Design review of a minibinder against a YdhG-like domain-containing protein

A tryptophan in a lysine-rich loop is the most distinctive residue of this site on the YdhG-like domain-containing protein. Around it lie hydrophobic side chains and several basic ones. The binder is a 63-residue miniprotein with two helices. All structures and outcomes here are computed by a predictive model, not measured, and real binding may differ.

Target sequence: MDKGGINNPEENKSASMQIDKIIKEERTWKGEILIKIRKVINETDPRIYEEVKWKKPSNPAGIPVWSYNGIICFGNILKNSVRLTFPKGVKVVDQDGLFNSRMDSKTVRAVDYFENDTIDEKKLTSVILQIIDMNEKNALKKK

Starting binder: MLTERQRRIRREERRLMRLAQRLARRRARETGGEEDVEDLFWDIFFELALDVIEAEDAYEAAQ

This is the structural model for those sequences.
Amino acid sequence: MDKGGINNPEENKSASMQIDKIIKEERTWKGEILIKIRKVINETDPRIYEEVKWKKPSNPAGIPVWSYNGIICFGNILKNSVRLTFPKGVKVVDQDGLFNSRMDSKTVRAVDYFENDTIDEKKLTSVILQIIDMNEKNALKKK
Amino acid sequence: MLTERQRRIRREERRLMRLAQRLARRRARETGGEEDVEDLFWDIFFELALDVIEAEDAYEAAQ
Repeated sequence: MDKGGINNPEENKSASMQIDKIIKEERTWKGEILIKIRKVINETDPRIYEEVKWKKPSNPAGIPVWSYNGIICFGNILKNSVRLTFPKGVKVVDQDGLFNSRMDSKTVRAVDYFENDTIDEKKLTSVILQIIDMNEKNALKKK
Repeated sequence: MLTERQRRIRREERRLMRLAQRLARRRARETGGEEDVEDLFWDIFFELALDVIEAEDAYEAAQ
């Protein structure tokens, strides 16, 4: 038994394999939504990388996270939806109305996807690119 | 192997997760079970943990 192999949280290949497993084990329309969201996110910019964060006893698999110079967004499987949350969402110019959730939050915004929803790729890509730009500018300021 | 800073961040995340769990259970009881406890947990946790998440992001970006 290799006790050390599980405790490397920065391994991006391992994170993508963990997300594959999360999606595979979600055998409902929510898994299909996650596949579509993941595809659009990863196709937006090749510098985006995947992580898995916030494992807990009631959700030992954790939460898929998409990052570039910090978190861009993360995806939760909720009781009645799949929620894509943007921690910097309040700072985004959402001219076309992507966000439909967490509208009362001081910092975050989110999109709740429901069964039979389609992914508005243009709106989603636009939000992601703005956050990538914010994250890149923040990283430069700290240098 | 985790640095001391990474260990502190993870300890704080776990602390906030426990607090969020307690608050989510309280909120669900107050609304008669109308809201799902797990859904409430995530909303509460991300609101509480913003500063910790941003600190972790800044550290990782500097690597």

At the start, the binder's second helix supplies most of the interface. Its Trp42, Phe45 and Phe46 gather around that tryptophan, target Trp54, joined by Met17 from the first helix. Binder Glu38 forms a salt bridge with target Lys56, binder Asp43 with target Arg83 and Arg102, and binder Glu47 with target Arg102. Every substitution below is in the binder, and each variant is built on and compared with the baseline, the best design up to that point.

Variant 1. F46Y, E47D and L50M, all in the second helix, give a predicted gain. Binder Tyr46 keeps the ring contacts with target Trp54 and Phe74 and adds a hydrogen bond to target Asn76. The shorter Asp47 retains the salt bridge to target Arg102 but gives up a hydrogen bond to target Ser105. Met50 lies against target Phe74, Pro87 and Val108, whereas leucine meets target Thr107. The tyrosine hydroxyl and the more hydrophobic setting of the methionine may both help, but their effects are not separated here. All three substitutions enter the baseline.

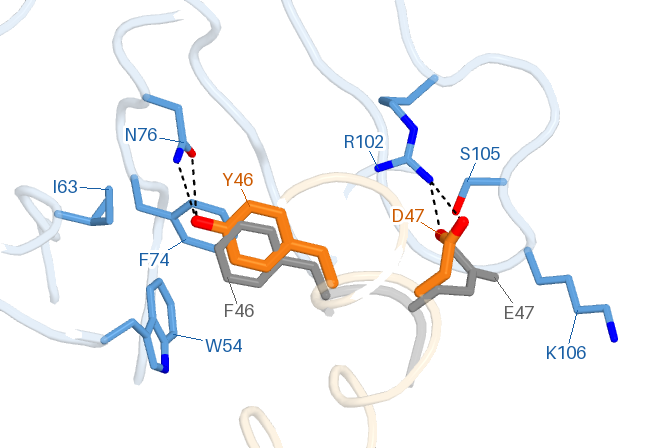
F46Y and E47D are shown with target Trp54, Phe74, Asn76, Arg102 and Ser105, with old side chains in gray, new ones in orange and target residues in blue. Only one of the repeated predictions is pictured each time, with dashes for its possible hydrogen bonds; the discussion ignores those that don't recur across predictions.

Variant 2. D43P, in the second helix, causes a large predicted loss. Binder Asp43 pairs with target Arg83 and Arg102, while proline only grazes them. The binder also shifts, and its Tyr46 no longer rests against target Asn76. Proline has neither a negative charge nor the backbone NH that a helix uses for hydrogen bonding, so lost salt bridges and helix distortion are both likely causes. Asp43 stays.

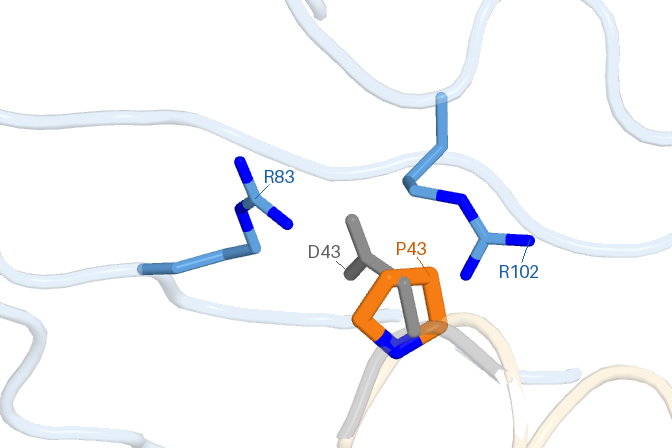
D43P is shown with target Arg83 and Arg102.

Variant 3. With D43E and D47W, predicted binding is sharply reduced. In the baseline these aspartates engage target Arg102, and Asp43 also engages target Arg83. The variant cannot be placed reliably on the target, so its contacts are unknown. Glutamate may carry the charge too far out, and tryptophan puts a bulky neutral ring in place of an acid, but either or both could be responsible. Neither is kept.

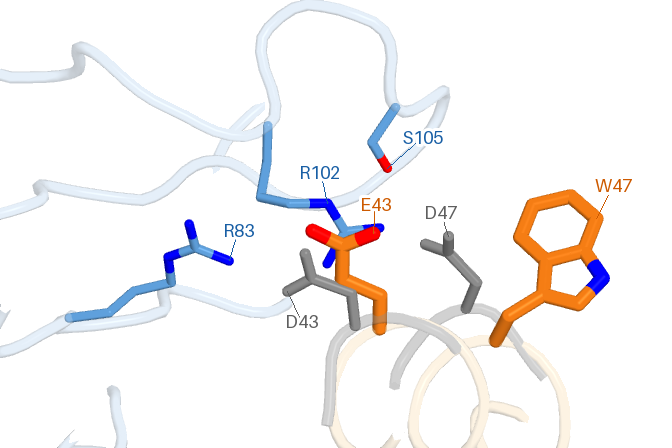
D43E and D47W are shown with target Arg83, Arg102 and Ser105.

Variant 4. M1F leaves predicted binding essentially unchanged. Neither methionine nor phenylalanine at the binder's N-terminus makes a lasting contact with the target, so the added ring appears to have no partner. The baseline keeps Met1.

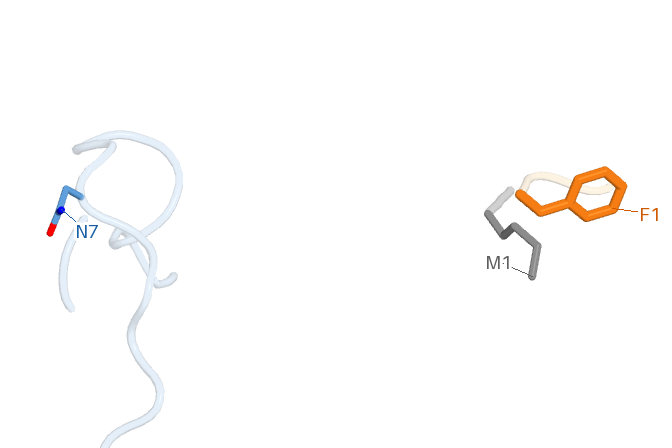
M1F is shown with target Asn7.

Variant 5. M17Q, D39G and A61I together bring a large predicted loss. Binder Met17 rests on target Trp54 and Lys56, while glutamine only brushes target Trp54 and Lys55. Early in the second helix, Gly39 loses the aspartate's hydrogen bond to the backbone of target Lys79 and most of its contact with target Leu78. Ile61 keeps contact with target Asn69 and adds target Ala139. Elsewhere, binder Asp36 picks up a hydrogen bond to the Lys79 backbone, but binder Glu38 loses its bond to target Ser58, binder Tyr46 loses its packing against target Asn76, and binder Glu60 approaches the like-charged target Glu51. Glycine, which also tends to loosen helices, is a plausible but unproven cause. The baseline stands.

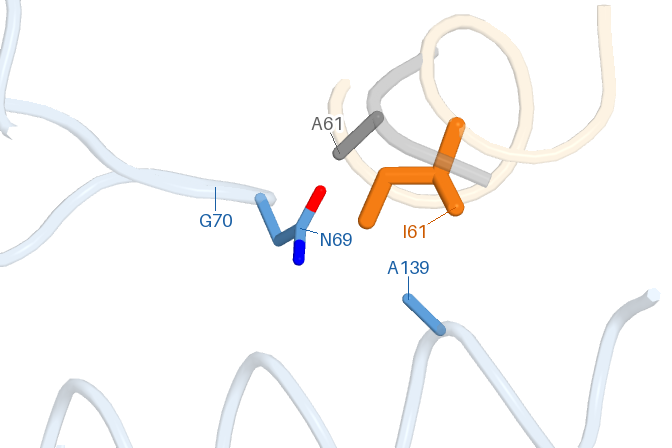
A61I is shown with target Asn69, Gly70 and Ala139.

Variant 6. Combining M1T, E13N and E38D reduces predicted binding. Position 1 stays out of the interface, and Asn13 in the first helix loses only a faint contact with target Trp54. The clearer change is at binder position 38, where aspartate keeps neither the salt bridge to target Lys56 nor the hydrogen bond to target Ser58. The charge is the same, so the side chain is probably a methylene too short, although this substitution is not tested alone. None is carried forward.

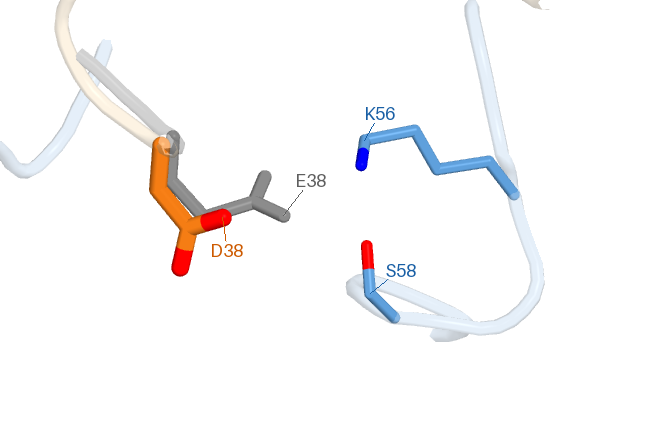
E38D is shown with target Lys56 and Ser58.

Variant 7. M17I and A61K produce a predicted loss. Binder Ile17 still meets target Lys56 but no longer target Trp54, and Lys61 loses the alanine's contact with target Asn69. Binder Met50 also parts from target Val108. A branched isoleucine may fit less well than a flexible methionine, or a long, charged lysine may suit the end of the second helix poorly beside this basic target. The pair does not distinguish these explanations, and both substitutions are dropped.

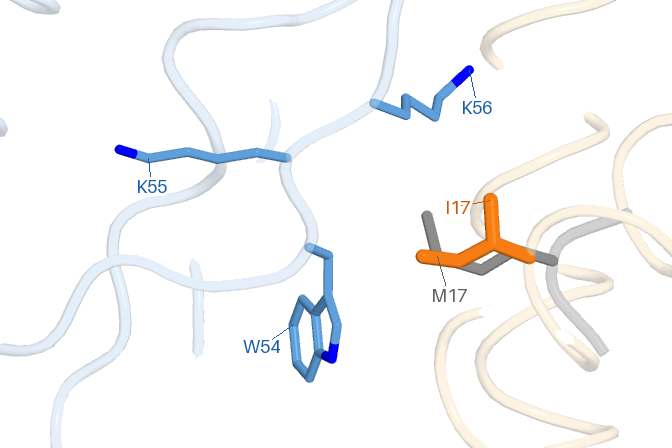
M17I is shown with target Trp54, Lys55 and Lys56.

Variant 8. After A58S and A62R, predicted binding is about the same. Both positions, near the binder's C-terminus, go from a slight touch to fuller contact with target Lys142. That lysine lies at the end of the target chain, where contact may be worth little, and neither new side chain forms a hydrogen bond with it. The alanines remain.

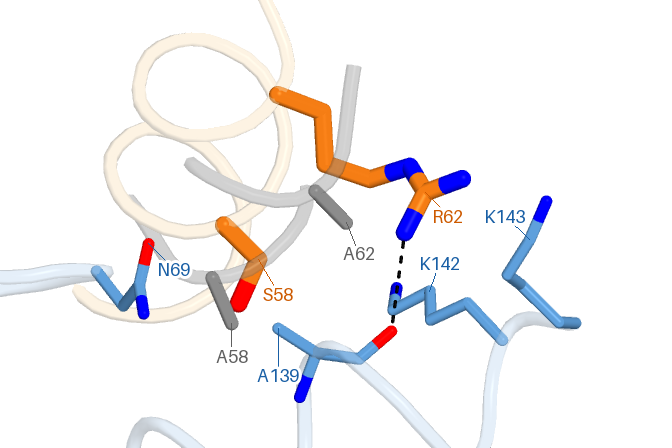
A58S and A62R are shown with target Asn69, Ala139, Lys142 and Lys143.

Variant 9. V52L and E54M, in the second helix, improve predicted binding. Binder position 52 has no persistent target contact with either side chain. Binder Glu54 lies against target Pro87, and methionine extends that contact to target Lys88, while binder Met17 loses touch with target Lys56. A nonpolar chain plausibly suits the proline ring and the hydrocarbon stem of the lysine. Leucine could also contribute, because it favors a helix more than valine does. Both join the baseline.

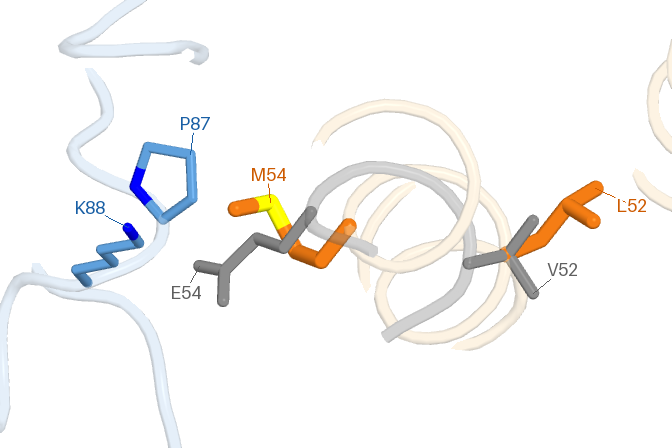
V52L and E54M are shown with target Pro87 and Lys88.

Variant 10. D43P, now made on the updated baseline, gives a large predicted loss again. Proline does lie against target Arg102 this time, but the salt bridges to target Arg83 and Arg102 are gone. Simple contact apparently cannot replace a charged residue that the helix tolerates. Asp43 is retained.

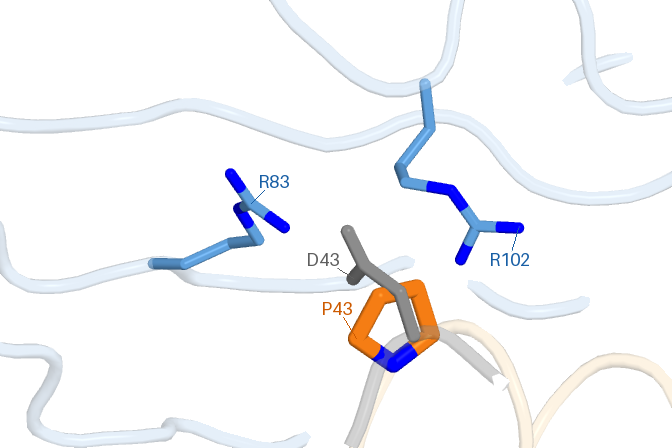
D43P is shown beside target Arg83 and Arg102.

Variant 11. D57A, late in the second helix, yields a predicted gain. Binder Asp57 contacts target Gly70 and Ile71 and hydrogen-bonds to the Ile71 backbone, whereas alanine keeps only a nonpolar contact with Ile71. The contacts alone do not explain the gain. Partly burying a carboxylate beside a hydrophobic residue may cost more than its hydrogen bond returns, and alanine is also the better helix former. Ala57 becomes part of the baseline.

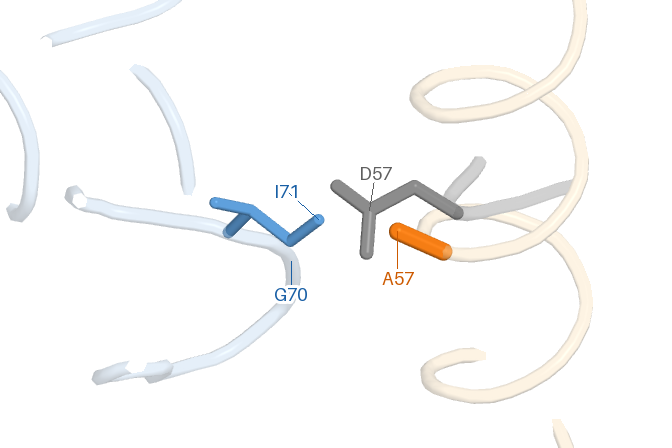
D57A is shown with target Gly70 and Ile71.

Variant 12. F41S makes no appreciable difference to predicted binding. The phenylalanine ring in the second helix lies along target Lys56, which serine hardly reaches. Meanwhile binder Met17 regains contact with that lysine and binder Trp42 meets target Asn59, which may compensate. The baseline keeps Phe41.

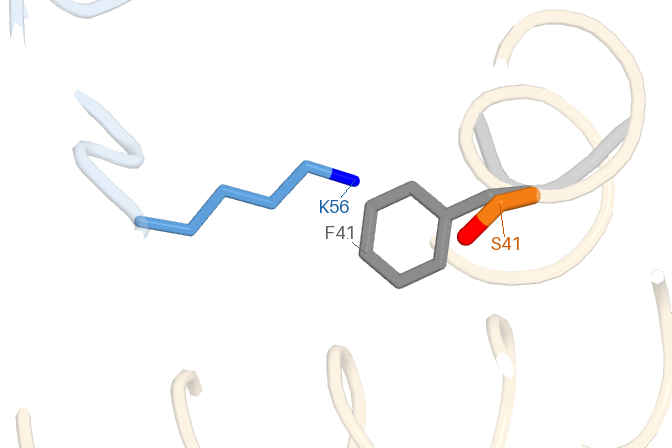
F41S is shown with target Lys56.

Variant 13. With M17A, predicted binding holds roughly level. Alanine gives up the methionine's contact with target Trp54, perhaps cheaply because the second helix already covers that ring. This cautions against blaming the losses in variants 5 and 7 simply on the removal of Met17, although those variants use an earlier baseline and different replacements. Met17 stays.

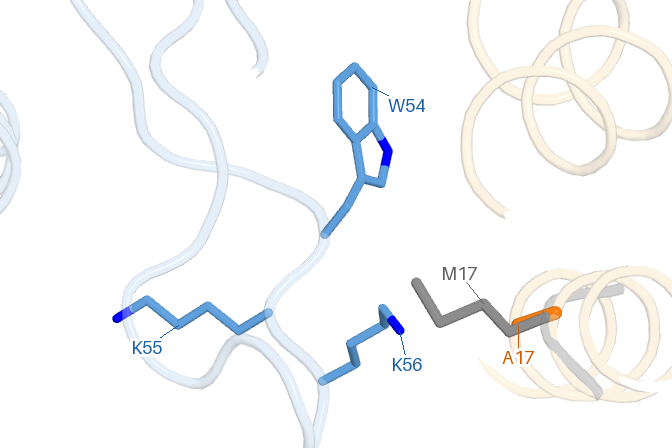
M17A is shown with target Trp54, Lys55 and Lys56.

Variant 14. R10T, D47P and A57T lead to a large predicted loss. In the baseline, binder Arg10 in the first helix has no stable target partner, Asp47 pairs with target Arg102, and Ala57 sits against target Ile71. The variant has no dependable bound arrangement to compare. Proline in the middle of the binding helix is the leading suspect, since it removes an acid and can bend the backbone, but the threonines cannot be excluded. All three are discarded.

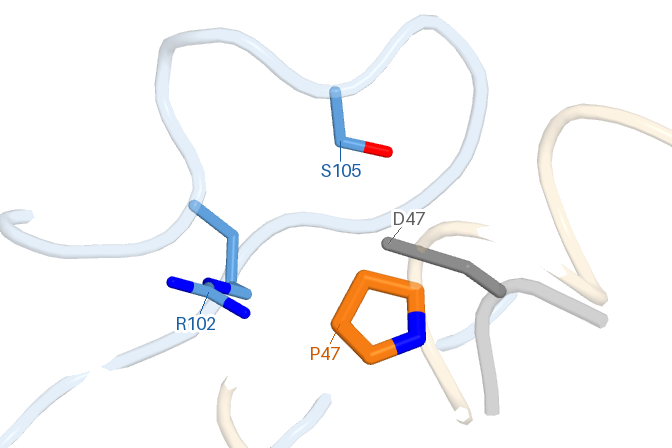
D47P is shown with target Arg102 and Ser105.

Variant 15. F45W, Y46F and I53V result in reduced predicted binding. All three positions in the second helix contact target Trp54 before and after. Phe46 also keeps target Phe74 but loses the tyrosine's contact and hydrogen bond with target Asn76, while binder Trp42 gains contact with target Asn59. Together with variant 1, this suggests that the hydroxyl is useful, though the altered sizes at positions 45 and 53 could matter too. The baseline is kept.

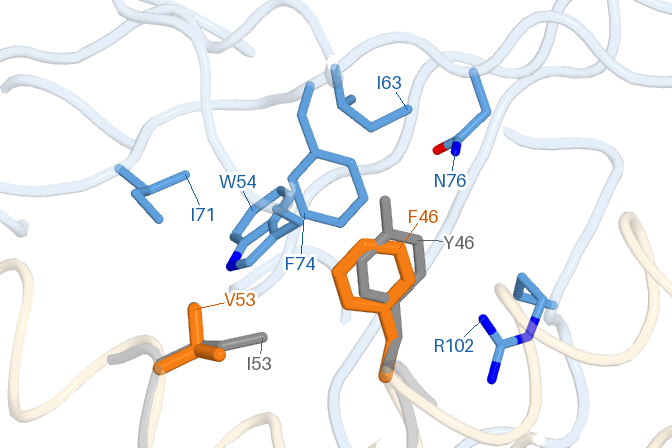
Y46F and I53V are shown with target Trp54, Ile63, Ile71, Phe74, Asn76 and Arg102.

Variant 16. Q21W leaves predicted binding much as it is. From this position in the first helix, glutamine and tryptophan both only skim target Lys56, so the larger side chain seems to find no further surface. Gln21 remains.

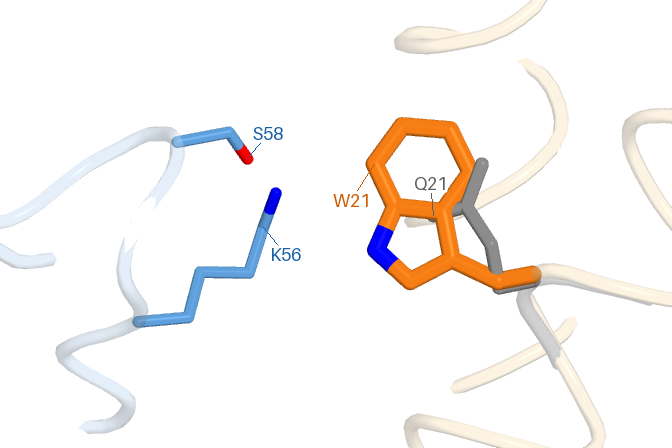
Q21W is shown with target Lys56 and Ser58.

The best design overall is variant 11, which carries F46Y, E47D, L50M, V52L, E54M and D57A. It shows a large predicted gain over the starting binder, and its interface is modelled with confidence.

Final binder: MLTERQRRIRREERRLMRLAQRLARRRARETGGEEDVEDLFWDIFYDLAMDLIMAEAAYEAAQ

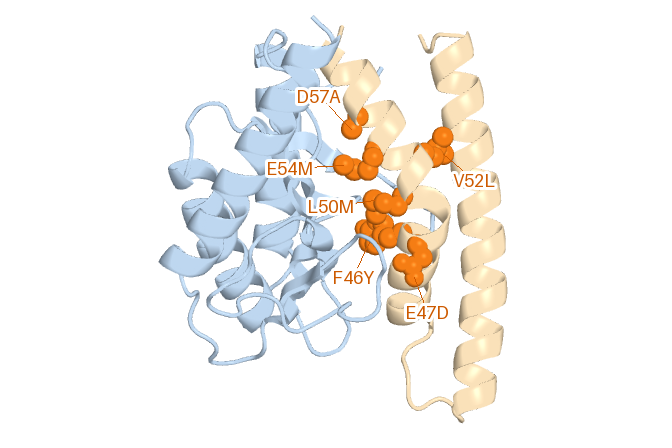
The whole final complex is shown with the target in pale blue, the binder in pale orange and the side chains that differ from the start as orange spheres.

The predictions favor an unbroken helix that offers aromatic side chains to target Trp54 and acids to the basic residues nearby. Binder Trp42, Phe45, Tyr46 and Ile53 surround the tryptophan, and tyrosine appears preferable at position 46, where it can also bond to target Asn76. Among the acids, binder Asp43 faces target Arg83 and Arg102 and has the strongest support, though its only isolated replacement is proline. Binder Asp47 also pairs with Arg102, Glu38 seems to need its full length to reach target Lys56 and Ser58, and Asp39 bonds to the backbone of target Lys79.

Further along the helix, the predictions favor nonpolar residues: methionines at binder positions 50 and 54 around target Pro87, and alanine at position 57 against target Ile71. Only the alanine's benefit is shown in isolation. Binder positions 1, 17, 21, 41, 58 and 62 each tolerate at least one substitution with little predicted effect. The clearest thing to avoid is proline in the binding helix. Evidence from combined substitutions also argues against glycine at position 39, a shorter acid at 38, and a longer acid at 43 paired with a bulky neutral residue at 47.